# A nanobody against peptidyl-prolyl cis-trans isomerase C, edit by edit

The target is peptidyl-prolyl cis-trans isomerase C.

Target sequence: MSQISAQHILVDHEYEITDLLKKIEEGKTFEELARDYSNCPSGKDGGSLGSFGKGMMVKPFEQAAFALKVGEVSGAVRTQFGYHLIKRTA

Starting nanobody, numbered sequentially rather than by an antibody scheme: QWQLVESGGGLVQAGGSLRLSCTASGFTISNRYMGWYRQTAGNEREWVAFIDSKGTPEYADSVKGRFTISRDNAKNTVYLQMNSLKPEDTAVYYCATSDPYSNVRLSWGQGTPVTVSS

In silico complex, binder last:
């Protein structure tokens, strides 16, 4: 299977990723955190990126997303736009 | 609307050089990650190089030392200088940028074919 599905949240600072992970442990959904905190327009749709294969995303994001198991949430992933939290959904 | 247009591809002998260009229209590249990917028939697109908005490049291991990515923000253009070309570099080369909706999904030009003969 060469395609996965994921959501992400983009924030300015690495410590905000740590804060988001704590909120997830406390029962907040990834989707509501994306809507509330993401600096990216995709946040208004729960951070949803749909399905993608290798070669369709910027490299640091791709590497992190494909390393996740379904249902797993990443640590902080750096791109030129800031820090991402990624959840693999399929 | 906005687009990326690649040029400079062609047929070249092994050991030769080509310079690819990618000109953006409808948007400016100044604050964008810009990159090059390549694709052979039946395979996924392979990352070749990225250059960030500050001009810092990154390269795939297969091209390090042979390829150089650069940007000219005044001309809204990104370049890929390809030296010491090998037959395995034969591919369609695509210029890419991250889309503003996701910041992570790539948007592409139509590609420019490069053939390296042995």
């Amino acid at each position: 299977m060469s395609q996965i599905s994921a959501q992400h949240i983009l924030v300015d600072h690495e410590y905000e990723i740590t804060d988001l992970l704590k909120k997830i442990e406390e029962g907040k959904t990834f989707e509501e955190l994306a809507r509330d905190y993401s600096n990216c327009p995709s946040g208004k749709d729960g951070g949803s990126l749909g399905s993608f294969g290798k070669g369709m995303m910027v490299k640091p994001f791709e590497q992190a997303a494909f390393a996740l198991k379904v249902g797993e949430v990443s640590g902080a992933v750096r791109t030129q736009f800031g820090y991402h939290l990624i959840k693999r959904t399929a | 609307q906005w687009q990326l247009v690649e040029s400079g591809g062609g047929l070249v002998q092994a050991g030769g050089s080509l310079r690819l260009s990618c000109t953006a229209s409808g948007f400016t590249i100044s604050n964008r990650y810009m990159g090059w990917y390549r694709q052979t028939a039946g395979n996924e697109r392979e990352w070749v190089a990225f250059i960030d908005s500050k001009g810092t490049p990154e390269y795939a291991d297969s091209v390090k030392g042979r390829f150089t990515i650069s940007r000219d923000n005044a001309k809204n253009t990104v370049y890929l200088q390809m030296n010491s070309l090998k037959p395995e570099d034969t591919a369609v080369y695509y210029c890419a940028t991250s889309d503003p909706y996701s910041n992570v999904r790539l948007s592409w030009g139509q590609g420019t074919p490069v053939t390296v003969s042995s």

All structures and changes in binding here are computed predictions, and none has been checked by experiment.

## Positions in CDR1 and CDR3

The first variant combines p.Asn31Val in the nanobody's CDR1 loop with p.Leu106Tyr in CDR3, and computed binding goes down sharply. In the starting design, Asn31 makes no consistent contact, while Leu106 rests against the target's Met56, Met57 and Val58 and forms a backbone hydrogen bond with Met56. The variant cannot be placed reliably on the target. A tyrosine ring may be too bulky for this hydrophobic loop, though the paired edits leave that open. The starting nanobody remains the working design.

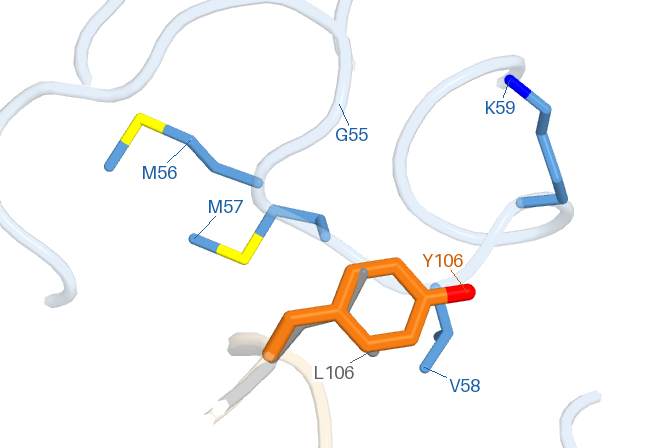
The p.Leu106Tyr edit beside target Met56, Met57 and Val58, with the old side chain in gray, the new one in orange and target residues in blue. Here and below, any dashes link polar atoms that lie close in one sampled model; the description keeps to bonds found in a majority of the models.

On its own, p.Ser102Asn in CDR3 is predicted to weaken binding. Ser102 makes a backbone hydrogen bond to the target's His8. Asparagine loses it, bonding instead to the target's Ser42 and leaning on Leu49. The trade suggests that the link to His8 is worth more than its replacements.

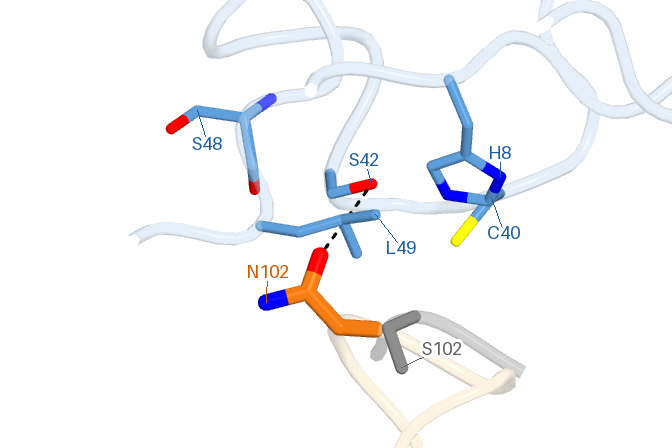
The p.Ser102Asn edit among target His8, Cys40, Ser42 and Leu49.

With p.Arg32Phe in CDR1, computed binding also goes down. Neither arginine nor phenylalanine keeps a regular contact with the target, so the contacts do not explain the cost of swapping a positive charge for an aromatic ring. Arg32 stays.

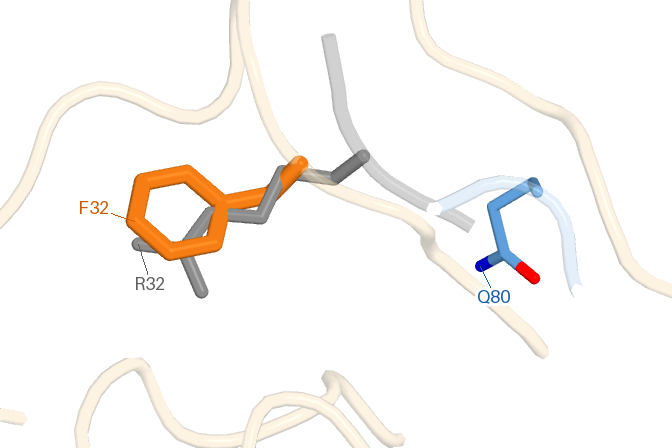
The p.Arg32Phe edit, shown with target Gln80.

## CDR2 and the middle of CDR3

Pairing p.Asp52His in CDR2 with p.Ser102Thr in CDR3 is predicted to strengthen binding. Asp52 only grazes the target's Gln80, whereas histidine settles against it. Thr102 keeps the backbone hydrogen bond to the target's His8 and adds contact with Leu49, plausibly because its extra methyl group suits a hydrophobic neighbour. Either edit could be responsible, and both enter the working design.

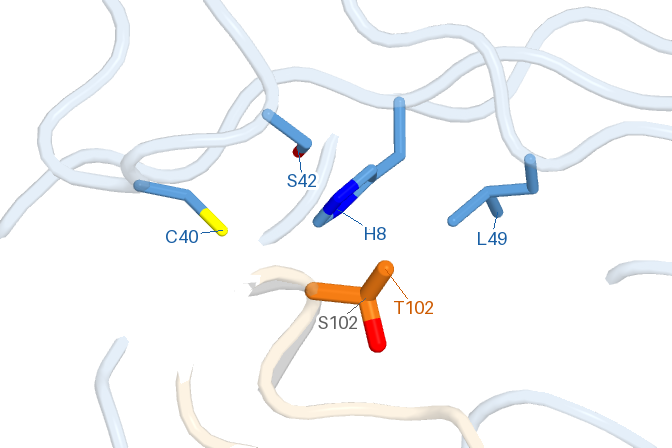
The p.Ser102Thr edit among target His8, Cys40, Ser42 and Leu49.

The next variant carries p.Pro57Ile in CDR2 and p.Thr102Asn in CDR3, and computed binding falls far below that of the working design. Binder position 57 has no lasting contact in either form. Asn102 again touches the target's Leu49 and exchanges the His8 bond for one to Ser42. New contacts elsewhere, from binder Phe50 to target Gln80 and binder Val104 to target His8, do not compensate. Given its earlier result, asparagine is the likelier cause.

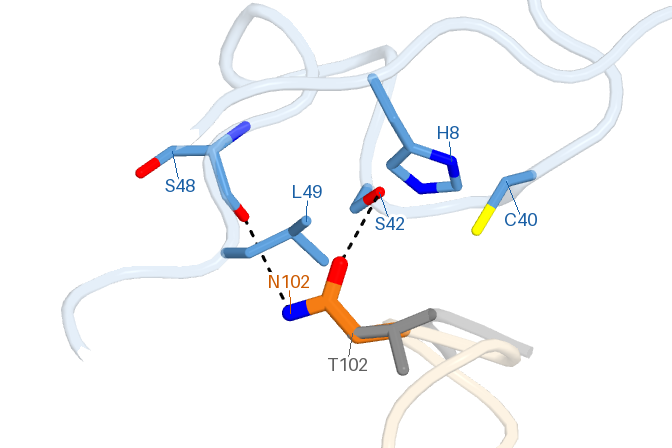
The p.Thr102Asn edit with target His8, Ser42, Ser48 and Leu49.

Together, the CDR3 edits p.Tyr101Trp and p.Val104Gly are predicted to weaken binding greatly. Tyr101 lies against the target's helical Pro41 and Ser42, bonding to Ser42 backbone to backbone and also to Asp45. Val104 nestles among the target's Leu49, Met57, Val58 and Phe61, with a backbone bond to Val58. No dependable bound structure emerges for the variant. Tryptophan lacks tyrosine's hydroxyl and glycine has no side chain to fill a pocket, so either change could do harm.

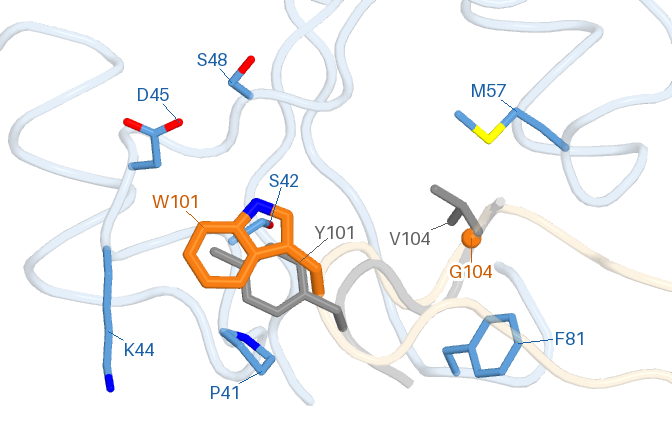
The p.Tyr101Trp and p.Val104Gly edits with target Pro41, Ser42, Asp45, Met57 and Phe81.

When p.His52Asp and p.Pro57Ile are made in CDR2, computed binding goes up. The restored Asp52 now sits against the target's Gln80, as histidine did, and Ile57 has no regular target partner. The new contacts are in CDR1: binder Asn31 and Tyr33 make backbone hydrogen bonds to Gln80, and Tyr33 also bonds to the backbone of the target's Lys59. Removing a rigid proline may let the loops settle differently, but neither edit is tested alone. The working design takes both, so it now differs from the start by Ile57 and Thr102.

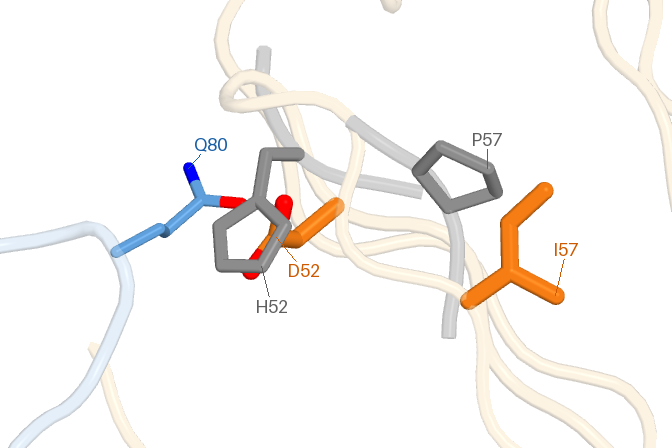
The p.His52Asp and p.Pro57Ile edits, shown with target Gln80.

## CDR3 at the hydrophobic pocket

A variant with p.Thr102Ser and p.Val104Leu is predicted to weaken binding. Ser102 gives up the target's His8 and Leu49 and merely brushes Cys40. Leu104 keeps the backbone bond to the target's Val58 and reaches Phe81 and His84, but no longer rests on Met57 and Val58. Binder Tyr101 also loses its Pro41 contact and its backbone bond with Ser42, and binder Asn31 loses its bond to Gln80. The longer leucine may shift the loop, although the missing threonine methyl could contribute too.

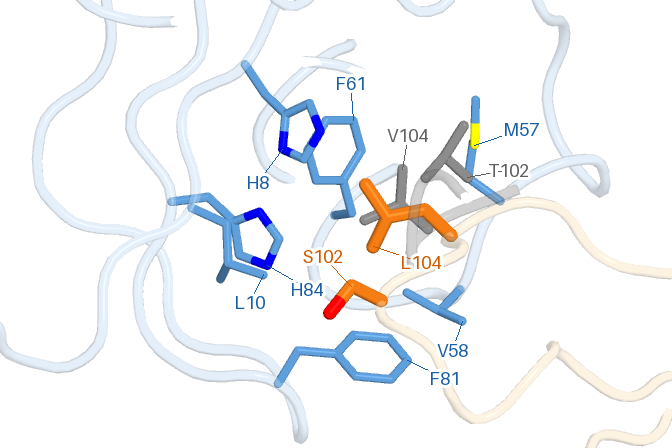
The p.Thr102Ser and p.Val104Leu edits with target His8, Met57, Val58, Phe61, Phe81 and His84.

Combining p.Asn103Arg with p.Val104Gly sends computed binding steeply down. Arg103 retains asparagine's contacts with the target's Cys40 and Phe81 and adds Leu10. Gly104 preserves the backbone bond to the target's Val58 but loses all of valine's packing against His8, Leu49, Met57, Val58 and Phe61. An emptied pocket is a natural explanation, though this variant cannot separate it from the effect of arginine.

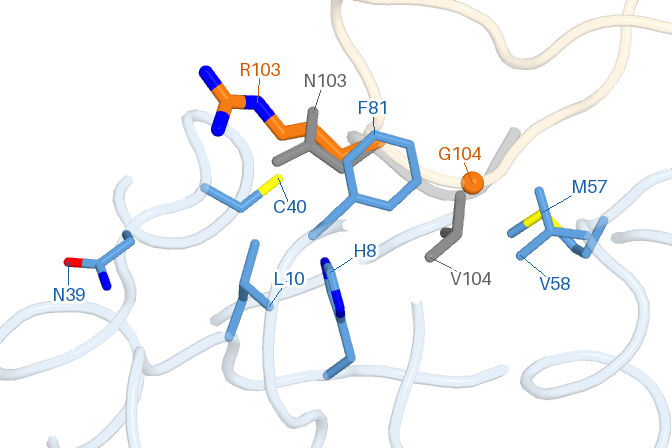
The p.Asn103Arg and p.Val104Gly edits with target Leu10, Cys40, Met57, Val58 and Phe81.

## Around the target's Gln80 and Phe81

The edits p.Arg32Lys in CDR1 and p.Ser53Thr in CDR2 are predicted to weaken binding by a wide margin. Ser53 hydrogen-bonds to the target's Gln80 and Arg32 lightly touches it, while neither replacement holds a contact. Binder Asn31 and Tyr33 lose their bonds to Gln80 as well. Tyr33 now simply leans on that residue and also drops its bond to the target's Lys59. Both edits are chemically conservative, which suggests that this polar network depends on precise geometry.

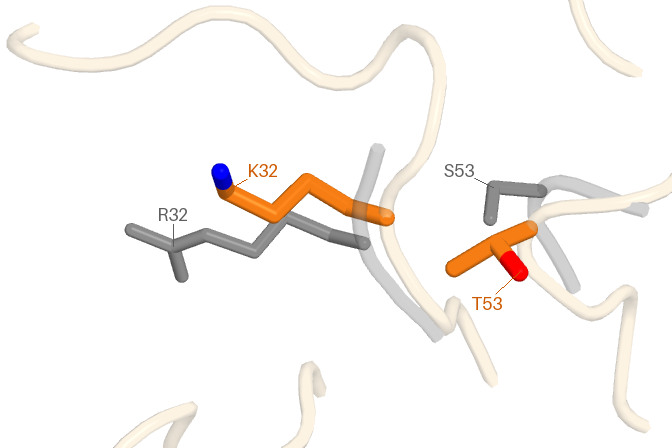
The p.Arg32Lys and p.Ser53Thr edits, with the old binder overlaid on the new pose and no target residue near enough to draw.

Tried alone, p.Asn103Arg in CDR3 lowers computed binding. Arginine touches the target's Cys40 and Phe81 just as asparagine does, but the neighbouring binder residue Val104 loses contact with the target's His8. A long, charged side chain may fit less comfortably here. The drop is smaller than when p.Val104Gly accompanies it, which supports a separate contribution from the valine side chain.

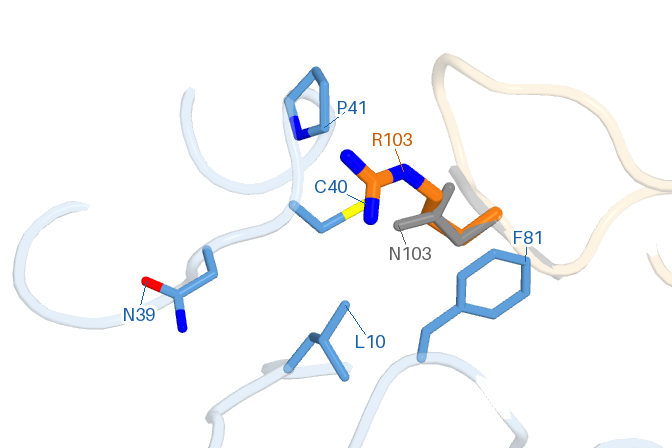
The p.Asn103Arg edit beside target Leu10, Asn39, Cys40 and Phe81.

## Along CDR3

With p.Asp99Met, computed binding goes up. Neither side chain has a persistent contact with the target, and the only change elsewhere is that binder Val104 no longer touches the target's His8. The contacts therefore do not explain the gain, although removing a charge might affect how CDR3 folds. The same His8 contact disappears with p.Asn103Arg, so its loss is a poor guide to the outcome. Met99 joins the working design.

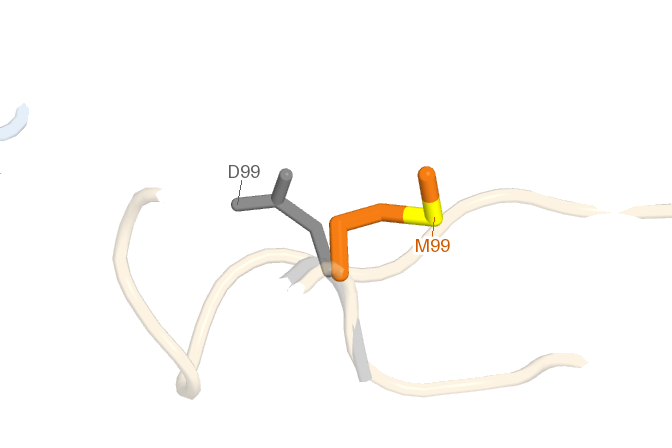
The p.Asp99Met edit, with no target residue close enough to show.

Making p.Asn103Ile and p.Arg105Asn together is predicted to weaken binding severely. Ile103 still meets the target's Cys40 and Phe81. Asn105 stays against the target's Met57 but lacks arginine's hydrogen bonds to the backbone of Leu49 and Ser51, probably because it is too short to reach that strand. Farther away, binder Asn31, Asp52 and Lys54 lose contacts with the target's Gln80. The individual shares of the two edits are unknown.

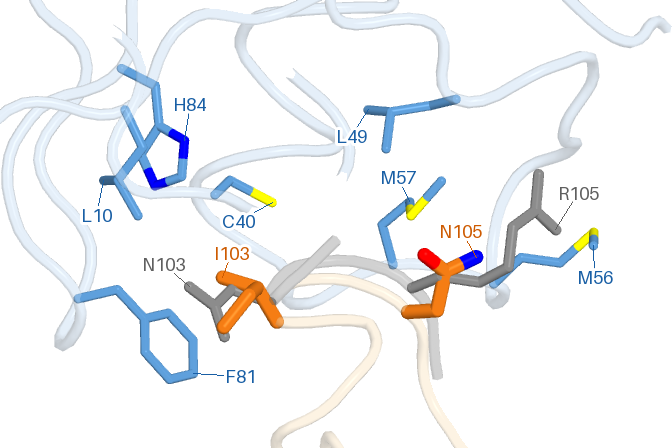
The p.Asn103Ile and p.Arg105Asn edits with target Cys40, Leu49, Met57 and Phe81.

## The binder's Tyr33 and the middle of CDR3

For p.Tyr33Asp in CDR1 with p.Tyr101Leu in CDR3, the computed loss of binding is large. In the working design, Tyr33 rests on the target's Val58 and hydrogen-bonds to Lys59 and Gln80, while Tyr101 engages the target's Pro41, Ser42 and Asp45. The variant's placement is too uncertain to assign contacts. Each edit removes a ring and a hydroxyl, and with them, presumably, tyrosine's ability to cover a surface while reaching a polar partner.

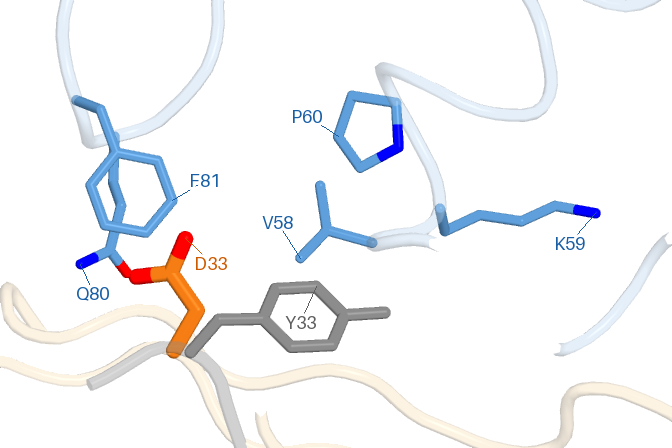
The p.Tyr33Asp edit, overlaid on the earlier design's pose, with target Val58, Lys59, Pro60 and Gln80.

Another pairing, p.Tyr33Met with p.Thr102Ala, is likewise predicted to weaken binding greatly, and it yields no trustworthy complex. Methionine is hydrophobic but cannot reproduce tyrosine's hydroxyl bond to the backbone of the target's Lys59. Alanine shortens a side chain that lies against the target's Leu49. Both variants at position 33 point toward keeping tyrosine, though each also changes CDR3.

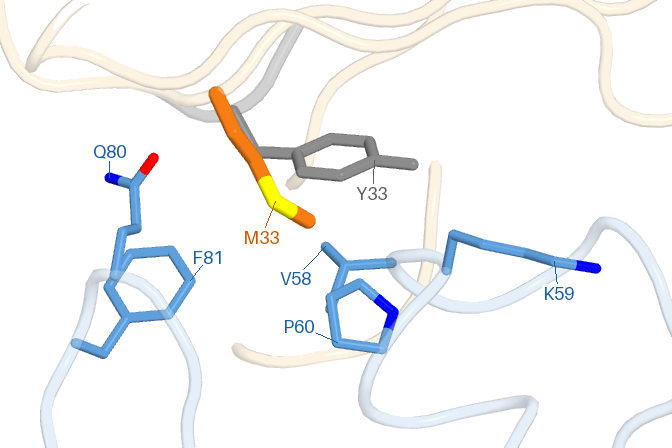
The p.Tyr33Met edit, overlaid on the earlier design's pose, with target Val58, Lys59, Gln80 and Phe81.

## CDR3 against the target's methionine loop

The variant carrying p.Val104Ser and p.Arg105Ser shows a steep fall in computed binding. Its position on the target is unresolved, so only the old contacts offer clues. Serine at 104 would bring a hydroxyl into the hydrophobic pocket formed by the target's Leu49, Met57, Val58 and Phe61. At 105, it would probably be too short to lie along Met57 and reach the backbone of Leu49 and Ser51.

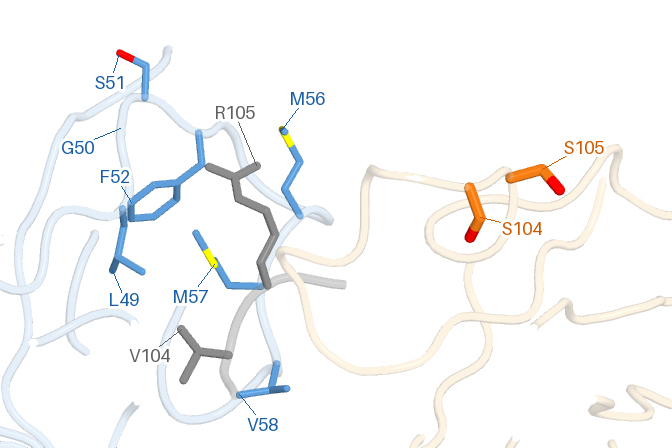
The p.Val104Ser and p.Arg105Ser edits, superimposed on the earlier design's pose, with target Leu49, Ser51, Met57 and Val58.

One position along, p.Arg105Val and p.Leu106Ser are predicted to weaken binding drastically. Again, no reliable arrangement with the target appears. Valine's side chain cannot donate arginine's hydrogen bonds, and serine offers little of the nonpolar surface that Leu106 presents to the target's Met56, Met57 and Val58. Either loss could matter, and the working design is unchanged.

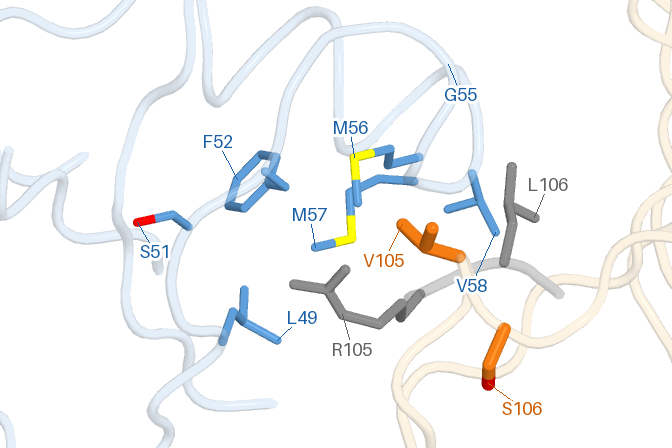
The p.Arg105Val and p.Leu106Ser edits, superimposed on the earlier design's pose, with target Leu49, Ser51, Met56, Met57 and Val58.

## The edges of the interface

With p.Asn31Ala in CDR1 and p.Pro100Gln in CDR3, computed binding goes down sharply. Ala31 only skims the target's Gln80, without asparagine's backbone hydrogen bond. Position 100 trades faint contact with the target's Cys40 and Pro41 for faint contact with Phe81. Binder Thr102 gains the target's Leu10 and binder Val104 gains Phe81, but binder Ser98 leaves Phe81, and Tyr101 loses Pro41 and its backbone bond with Ser42. Proline may hold CDR3 in shape, though its role is not isolated.

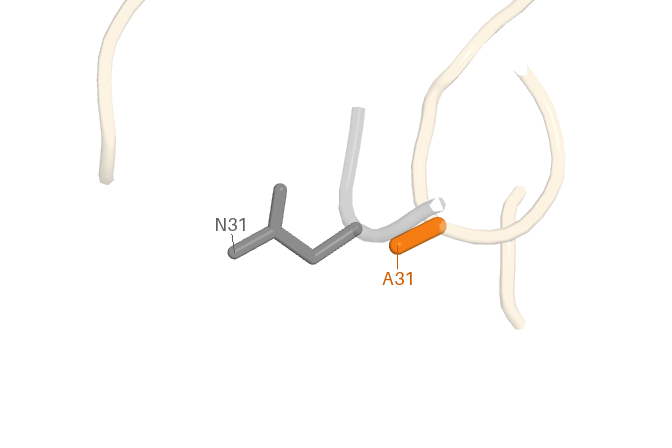
The p.Asn31Ala edit, with no target residue near enough to appear.

## The whole interface

The best design overall carries p.Pro57Ile, p.Asp99Met and p.Ser102Thr, and it is predicted to bind far more strongly than the starting nanobody. Its interface is modelled with confidence.

Final sequence: QWQLVESGGGLVQAGGSLRLSCTASGFTISNRYMGWYRQTAGNEREWVAFIDSKGTIEYADSVKGRFTISRDNAKNTVYLQMNSLKPEDTAVYYCATSMPYTNVRLSWGQGTPVTVSS

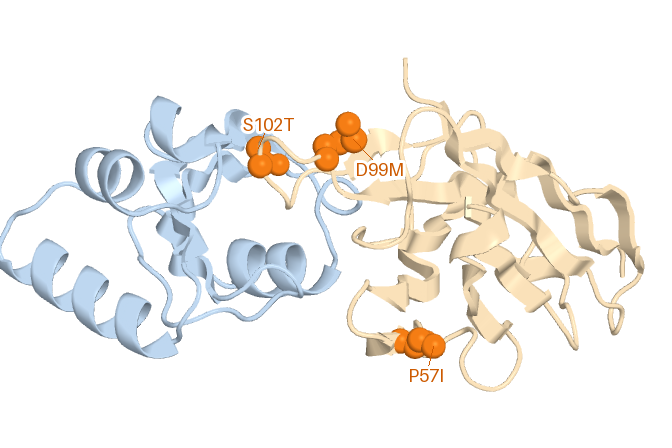
The final complex, with the target in pale blue, the binder in pale orange and the side chains that differ from the start as orange spheres.

## What this target wants from a binder

The predictions favor a CDR3 whose residues 101 to 106 combine backbone hydrogen bonds with closely fitted side chains. Position 104 suits a compact, branched hydrophobic residue, valine, in the pocket lined by the target's Leu49, Met57, Val58 and Phe61. Position 106 suits leucine against the methionine loop, and 105 suits arginine, a long donor that reaches the target's backbone. Tyrosine at 101 serves the helix bearing Ser42 and Asp45, threonine at 102 links to both His8 and Leu49, and asparagine is preferred to arginine at 103.

Outside CDR3, the models favor keeping the binder's Tyr33 and the polar network that it forms with Asn31, Asp52 and Ser53 around the target's Gln80. Binder Ile57 and Met99 belong to the preferred sequence without any regular target contact, and only Met99 has its benefit shown in isolation.

The predictions argue against asparagine at binder position 102, phenylalanine at 32 and an empty pocket at 104. More tentatively, because the evidence comes from paired edits, they discourage a larger or polar residue at 104 or 106, a shorter one at 105, and the replacement of Tyr33, Ser53, Pro100 or Tyr101. Across these variants, a new contact seldom makes up in computed binding for the loss of established hydrogen bonds.